The target is a SWIM-type domain-containing protein from a Nitrososphaeria archaeon, and the chain modelled may be only one domain of it. SWIM domains are small zinc-binding modules. Structures and binding outcomes alike are computed here, not measured.

Target sequence: MRMEERLRIKLIVDRNAVKRHIFLPSNIEVWTVVGDECDYLVNEKPLFCTCKDFYYLCLIKKRKRMCYHLKALSLAKRKGKYTTYYFNDEELNLFIKLIFSNLK

The site combines three surfaces. One is a helical stretch from K52 to I60, rich in aromatic residues (F54, Y55, Y56) and followed by the basic K61 and K62. The second is a later helix carrying D89, L92, I96, K97 and F100. Between them lie strand residues F23, I28, V30 and L41 and a loop running from N43 to C51, with P46 and F48 exposed. The site is therefore largely greasy, with basic patches at its edges and an acidic spot at D89.

The starting design is a 71-residue minibinder with two helices and a C-terminal loop.

Starting design: QESEEERERRLREGGERFEEIVSRQLERLRRARRRPGLSPSSRAELAFQIRVWEAIRDAFLEGGSAELYAQ

Predicted structure:
Amino acid sequence: MRMEERLRIKLIVDRNAVKRHIFLPSNIEVWTVVGDECDYLVNEKPLFCTCKDFYYLCLIKKRKRMCYHLKALSLAKRKGKYTTYYFNDEELNLFIKLIFSNLK
Amino acid sequence: QESEEERERRLREGGERFEEIVSRQLERLRRARRRPGLSPSSRAELAFQIRVWEAIRDAFLEGGSAELYAQ
């Protein structure tokens, strides 16, 4: 494991950048990681992240299986270190559209 | 220096891989929702999960890979 990556993952989790969004009444979770310039949509099964690192290094170049946002998601869930927000089910489409419209 | 055609090809390849992930997930969820014997709550959960991934697909397609991941 590269030491710089491990520190970056730890900082993301320690600063509470991993967020759980619960949509009600469906009780379905959607997860994000707060980045420096925008929020990223993250998912473990299937592995999915809207960051450029996932796009270029995981999907196109296949140099790694997970971006550091996905590793941070995994660590945050194991430690129970994340913030939970609640939304109405009707807010889902706008929520997702805003994430993609603000990607940097 | 990368030509415009080469850049478009690179961005198209990445976009196709994202679409594959989303399409496979939607097929999995739709197949699961079609199984007989599901409780009403399980069927409702699957229906909303399908809505989540459809929203992801629609937002990605609206934005285009060239706009979302251009450097």

In its model, helix 1 of the binder lies along the target's F54, Y55, Y56 and L59, helix 2 covers the strands and the later helix, and the loop reaches T50, K52 and F100.

## Candidate 1: L11M and R51Y

The first candidate carried the substitutions L11M in helix 1 and R51Y in helix 2. Together they were predicted to impair binding severely, and the starting design remained the best design so far. The backbone of L11 had hydrogen-bonded to the target's Y55, while R51 had made only slight contact with D89 and L92. The model gave no reliable bound arrangement for the pair, so their new contacts cannot be read. One possible cost is the loss of a positive charge near the acidic D89.

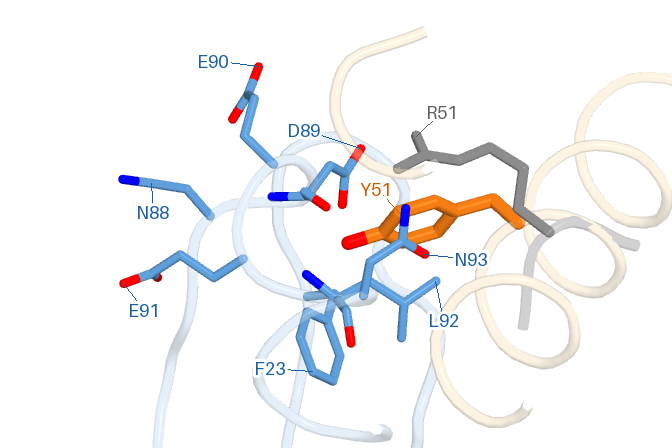
R51Y laid onto the earlier design's pose, with the old side chain gray, the new one orange and target residues including D89, L92 and N93 blue. Dashes in these pictures mark polar contacts in a single prediction; the text goes by what most predictions agree on, which may be fewer bonds.

## Candidate 2: F18R and S65L

Here F18R in helix 1 was combined with S65L in the C-terminal loop. The pair was computed to be strongly unfavorable and was not carried forward. F18 had been surrounded by the target's F48, F54, Y55 and L59, whereas S65 had only brushed Y55. Again the complex could not be placed with confidence. A charged arginine probably suits that greasy, aromatic pocket poorly, though the share of S65L is unknown.

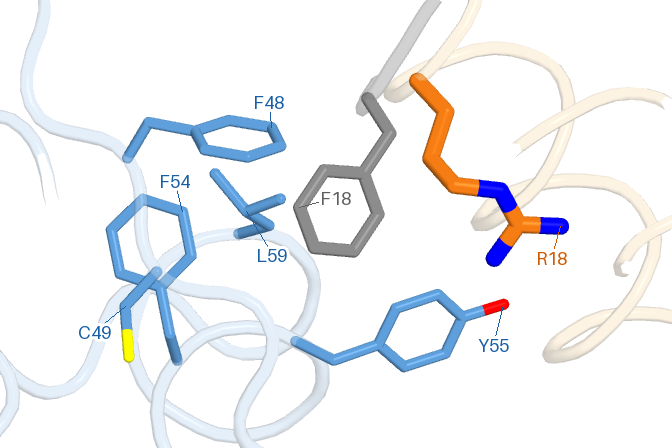
F18R laid onto the earlier design's pose, near the target's F48, C49, F54, Y55 and L59.

## Candidate 3: I56R and A70I

I56R, in the middle of helix 2, came with A70I near the end of the chain. Binding was predicted to be far worse, so the starting design stayed in place. I56 had filled a hydrophobic pocket formed by the target's L41, F48, I96 and F100, and A70 had touched K52 only lightly. No dependable pose emerged. The likeliest reason is that arginine brought charge into a pocket with nothing acidic among its listed contacts.

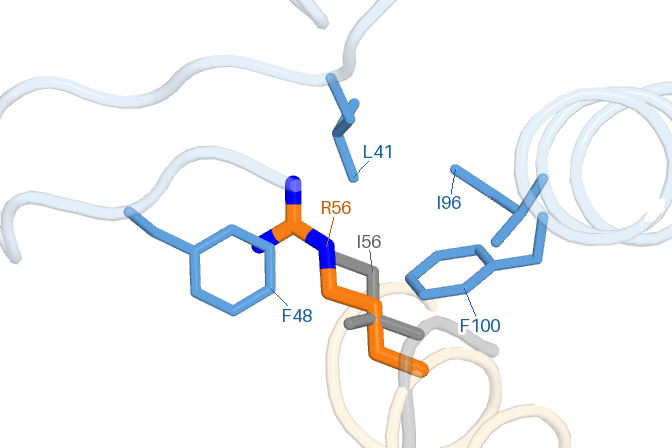
I56R laid onto the earlier design's pose, beside the target's L41, F48, I96 and F100.

## Candidate 4: L11M and E62W

L11M returned, this time with E62W towards the end of helix 2. The combination was predicted to be severely damaging, and the best design so far was unchanged. M11 kept the backbone hydrogen bond to the target's Y55. E62 had formed a salt bridge with K97, but W62 made no steady contact with the target. Binder residue I21 also lost its packing on F48 and F54. Losing the negative charge opposite K97 may explain part of the drop.

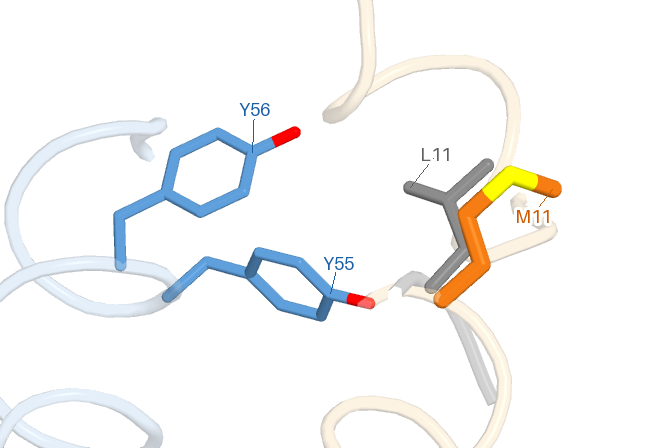
L11M in helix 1, near the target's Y55 and Y56.

## Candidate 5: R51W and L68S

This candidate replaced R51 with tryptophan in helix 2 and L68 with serine in the C-terminal loop. It was computed to bind much worse than the starting design, which was kept. R51 had sat lightly against D89 and L92, and L68 had packed on the target's F100 and L103. The bound arrangement could not be modelled reliably. Serine is smaller and more polar than leucine, so it would be expected to cover F100 and L103 less well, but R51W may have contributed too.

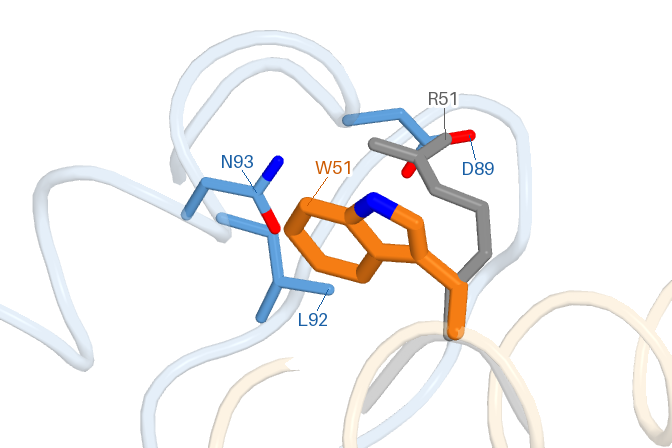
R51W laid onto the earlier design's pose, with the target's D89, L92 and N93.

## Candidate 6: R17F and F18E

Two neighbors in helix 1 changed together, R17F and F18E. The result was predicted to be far worse binding, and neither substitution was retained. R17 had packed on the target's L59 while lying near K62, a residue of the same charge. F18 had occupied the pocket of F48, F54, Y55 and L59. With no trustworthy pose, the new contacts are unknown. Glutamate's charge probably fits that hydrophobic pocket badly; R17F cannot be judged separately.

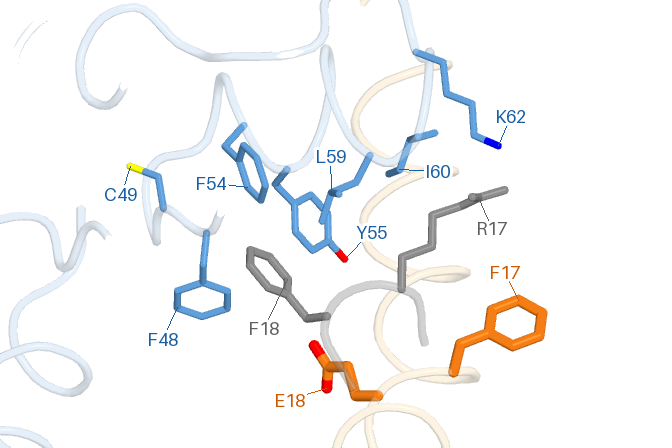
R17F and F18E laid onto the earlier design's pose, near the target's F48, F54, Y55, L59 and K62.

## Candidate 7: Q25E and E45Q

Q25E, near the end of helix 1, was paired with E45Q, near the start of helix 2. This pair was predicted to improve binding and became the best design so far. E25 packed on the target's P46 just as Q25 had. Q45 kept E45's packing on I28, and its side chain gained a hydrogen bond to the backbone of S26. That added bond is a plausible source of the gain, although the two substitutions were never separated.

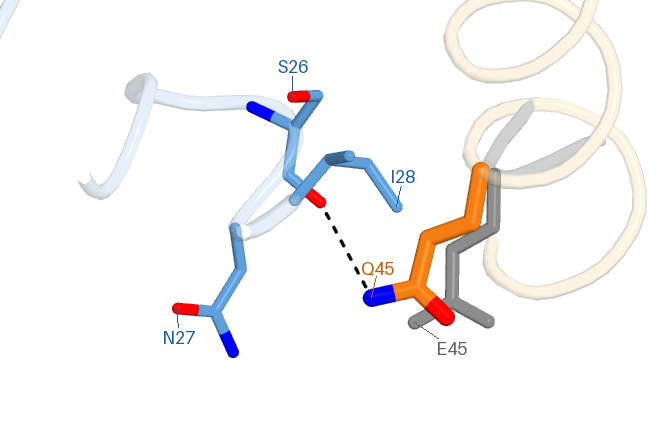
E45Q in helix 2, beside the target's S26, N27 and I28.

## Candidate 8: F18R and A66P

F18R was tried again on the improved design, now with A66P in the C-terminal loop. Binding was predicted to be far worse, and the design carrying E25 and Q45 was kept. F18 had packed on the target's F48 and F100 in the model used for this comparison; R18 packed on I28 instead as the whole pose shifted. P66 lost A66's light touch on Y55. Also gone were the G15 backbone hydrogen bond to Y55, the E62 salt bridge with K97 and the Y69 hydrogen bond to the backbone of T50. Arginine's charge is again a likely poor match for the aromatic surface.

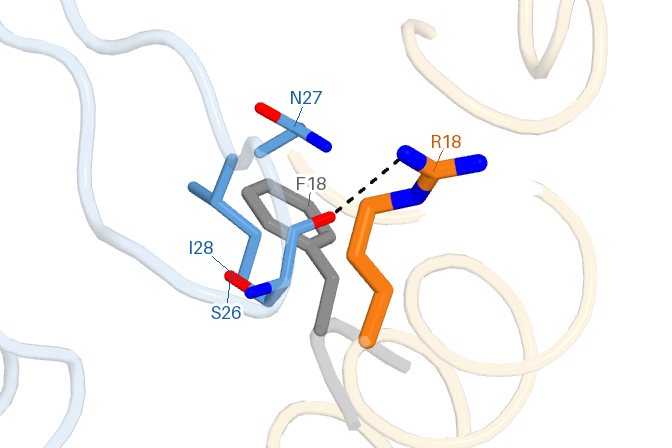
F18R in the new pose with the old binder laid onto it, near the target's S26, N27 and I28.

## Candidate 9: R17S and I56F

R17S in helix 1 was joined by I56F in helix 2. The pair was computed to be highly unfavorable, leaving the best design so far unchanged. S17 no longer packed on the target's L59. F56 still met F48 and F100 and reached L59, but lost L41 and I96. The pose moved, and the backbone hydrogen bonds from L11 and G15 to Y55 disappeared. Phenylalanine is hydrophobic like isoleucine, so size may be the problem at position 56, though R17S could also have contributed.

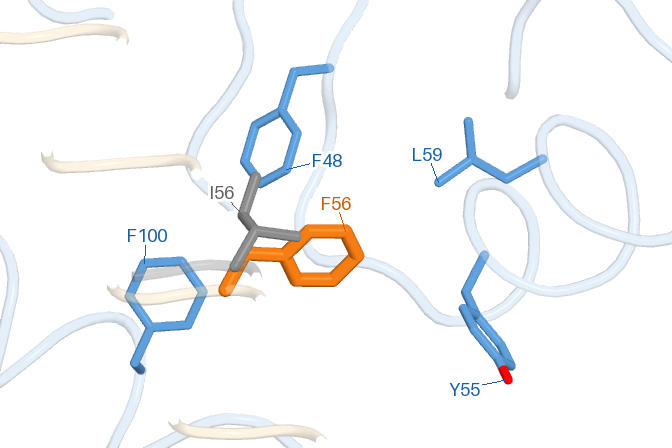
I56F in the new pose with the old binder laid onto it, near the target's F48, Y55, L59 and F100.

## Candidate 10: G14L and F48N

G14L enlarged a side chain in helix 1, and F48N replaced an aromatic one in helix 2. Together they were predicted to impair binding severely and were dropped. L14 gained packing on the target's Y55 and I60, where G14 had made only light contact. The binder's F48 had packed on F23, S26, I28, D89 and L92; N48 kept only I28 and hydrogen-bonded to the backbone of S26. The small, polar asparagine probably could not replace the lost hydrophobic contact with F23 and L92.

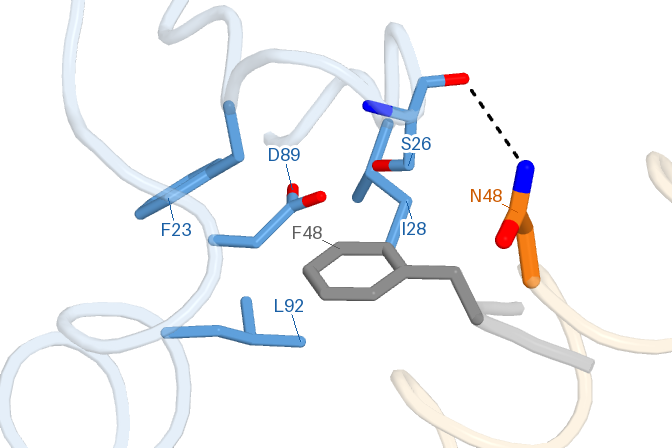
F48N in helix 2, near the target's F23, S26, I28, D89 and L92.

## Candidate 11: E62K and Q71N

E62K reversed a charge in helix 2, and Q71N shortened the side chain of the last residue. Binding was predicted to be much worse, so the best design so far stood. E62 had formed its salt bridge with the target's K97, but K62 of the binder made no steady contact. Q71's slight contact with K52 also vanished, the pose shifted, and Y69 no longer packed on T50. Repulsion between the new lysine and K97 is a reasonable inference.

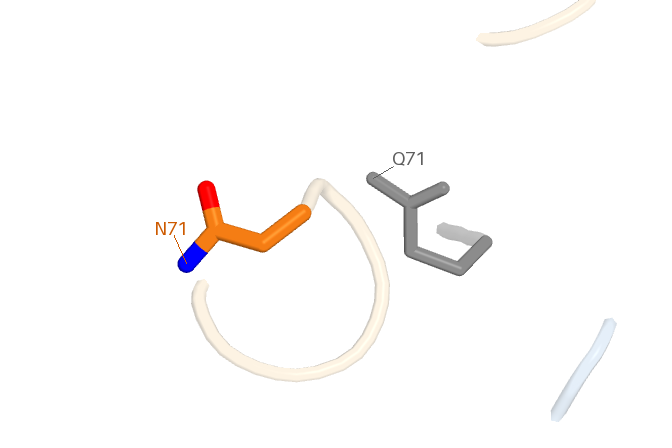
Q71N in the new pose with the old binder laid onto it; no target residue is close enough to be drawn.

## Candidate 12: F48E and F60R

Two aromatic residues of helix 2 were replaced, through F48E and F60R. The change was predicted to be severely damaging and was not adopted. E48 still packed on the target's S26 and I28 but lost F23, D89 and L92. R60 retained F60's packing on F100. Nearby, Q45 lost both its hydrogen bond to S26 and its packing on I28. Position 48 appears to need a hydrophobic side chain, which glutamate cannot supply.

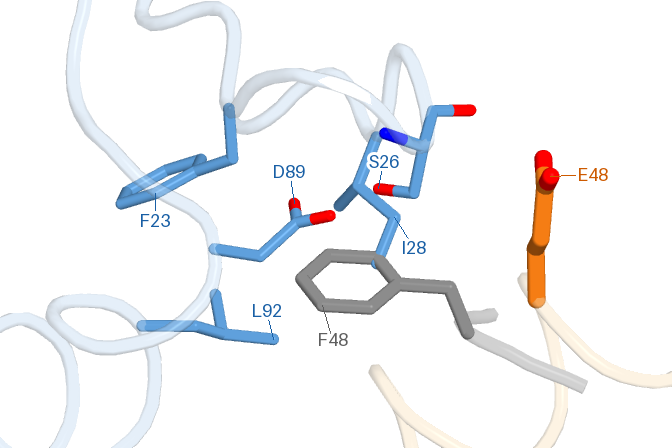
F48E in helix 2, near the target's F23, S26, I28, D89 and L92.

## Candidate 13: R10D and V22I

R10D and V22I both fell in helix 1. This candidate was predicted to bind better and replaced the best design so far. R10 had packed on the target's Y56 and I60; D10 kept I60 and formed a salt bridge with K61. I22 packed on F48, which V22 had not steadily contacted, and S65 gained packing on Y55. An acidic residue facing this basic edge is a sensible explanation, but the slightly larger isoleucine may matter as well.

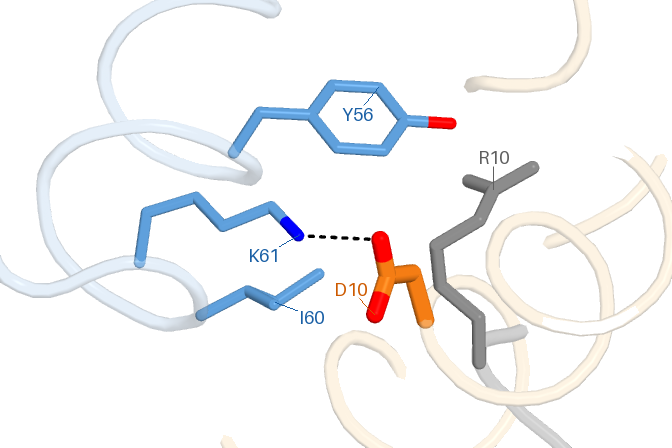
R10D in helix 1, near the target's Y56, I60 and K61.

## Candidate 14: F48K and Q71D

F48K in helix 2 was combined with Q71D at the end of the chain. The computed effect was strongly unfavorable, and the design with D10 and I22 was retained. K48 packed on the target's S26 and I28 and hydrogen-bonded to the backbone of S26, but contact with F23, D89 and L92 was lost. Q45 gave up its own bond to S26. D71 kept only a light touch on K52, where Q71 had made a backbone hydrogen bond. As a charged residue, lysine probably makes a poor substitute for phenylalanine's hydrophobic packing.

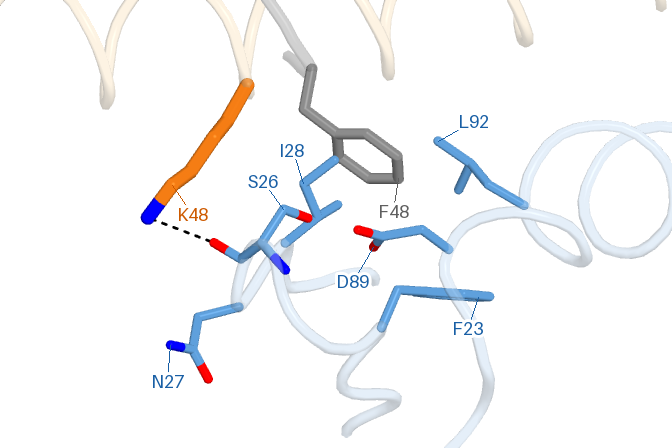
F48K in helix 2, near the target's F23, S26, N27, I28, D89 and L92.

## Candidate 15: G15A and L61R

G15A in helix 1 was paired with L61R near the end of helix 2. The pair was predicted to be advantageous and became the best design so far. A15 kept the backbone hydrogen bond to the target's Y55, and neither L61 nor R61 made steady contact. L11 gained packing on Y56, while F18 lost F54 and S65 lost Y55. These mixed contacts do not clearly explain the gain; alanine's greater preference for helices over glycine may have helped.

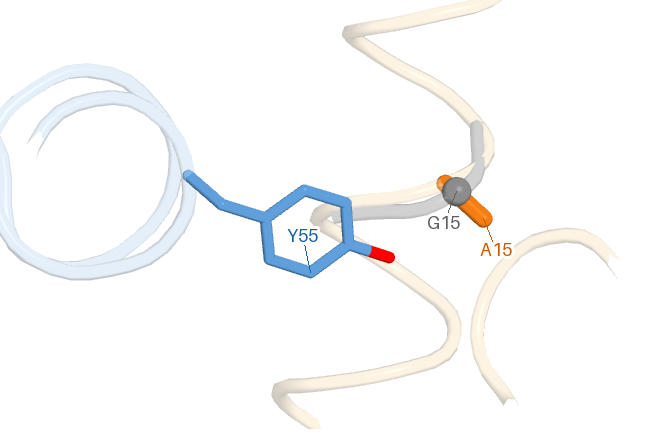
G15A in helix 1, beside the target's Y55.

## Candidate 16: F48H and W53F

Both substitutions, F48H and W53F, swapped aromatic residues in helix 2 for other aromatic ones. The pair was predicted to bind worse, and neither was kept. H48 packed on the target's S26 and I28 but lost F23, D89 and L92. F53 retained P46 while giving up N43 and F48. Q45 again lost its contacts with S26 and I28. Histidine is more polar than phenylalanine and phenylalanine smaller than tryptophan, so either change could have weakened the packing.

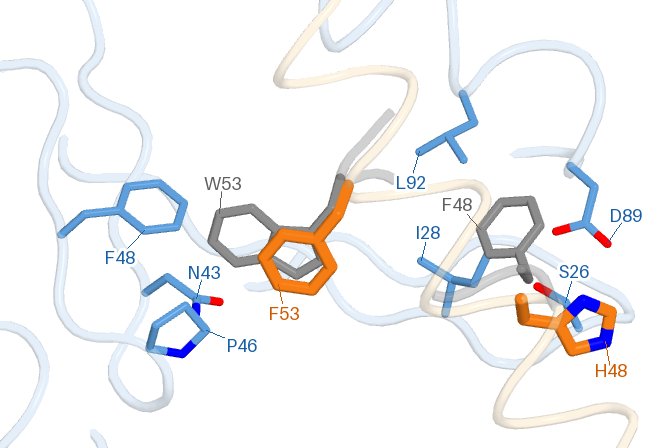
F48H and W53F in helix 2, near the target's S26, I28, N43, P46, F48, D89 and L92.

## The final design

The overall best was the design from Candidate 15, carrying R10D, G15A, V22I, Q25E, E45Q and L61R. It was predicted to bind far better than the starting design.

Final design: QESEEERERDLREGAERFEEIISRELERLRRARRRPGLSPSSRAQLAFQIRVWEAIRDAFREGGSAELYAQ

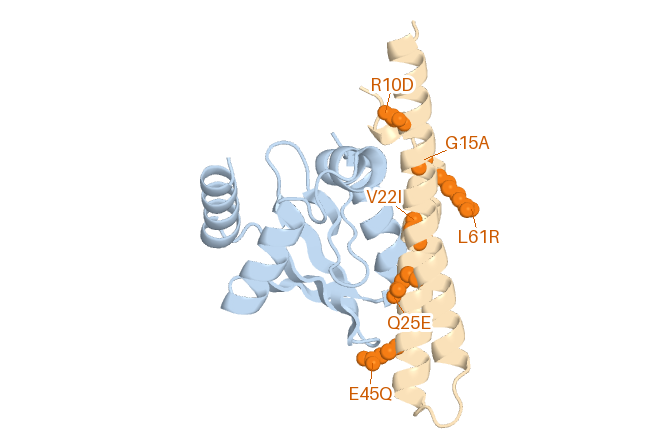
The whole final complex, with the target pale blue, the binder pale orange and the side chains that differ from the start shown as orange spheres.

## What this target wants from a binder

The predictions favor a hydrophobic core on both helices. F18 should stay aromatic and uncharged, because arginine and glutamate there always accompanied large predicted losses. F48 faces F23, I28 and L92, and asparagine, glutamate, lysine and histidine all fell short, each alongside another substitution. I56 suits the pocket of L41, F48, I96 and F100; both charged arginine and bulkier phenylalanine coincided with large losses. Keeping W53 against N43, P46 and F48, and L68 near F100 and L103, is also favored, with less certainty.

Charge appears to matter at the edges. The predictions favor glutamate at position 62 opposite K97, and aspartate at position 10 near K61, although the K61 salt bridge was absent from the final model. Keeping R51 near D89 is reasonable, since tyrosine and tryptophan both appeared in failed pairs. At position 45, glutamine is favored for its bond to the backbone of S26.

The main things to avoid are charged or strongly polar side chains in the hydrophobic core, and a positive charge facing K97. Because every candidate combined two substitutions, these lessons remain inferences about positions, not isolated effects.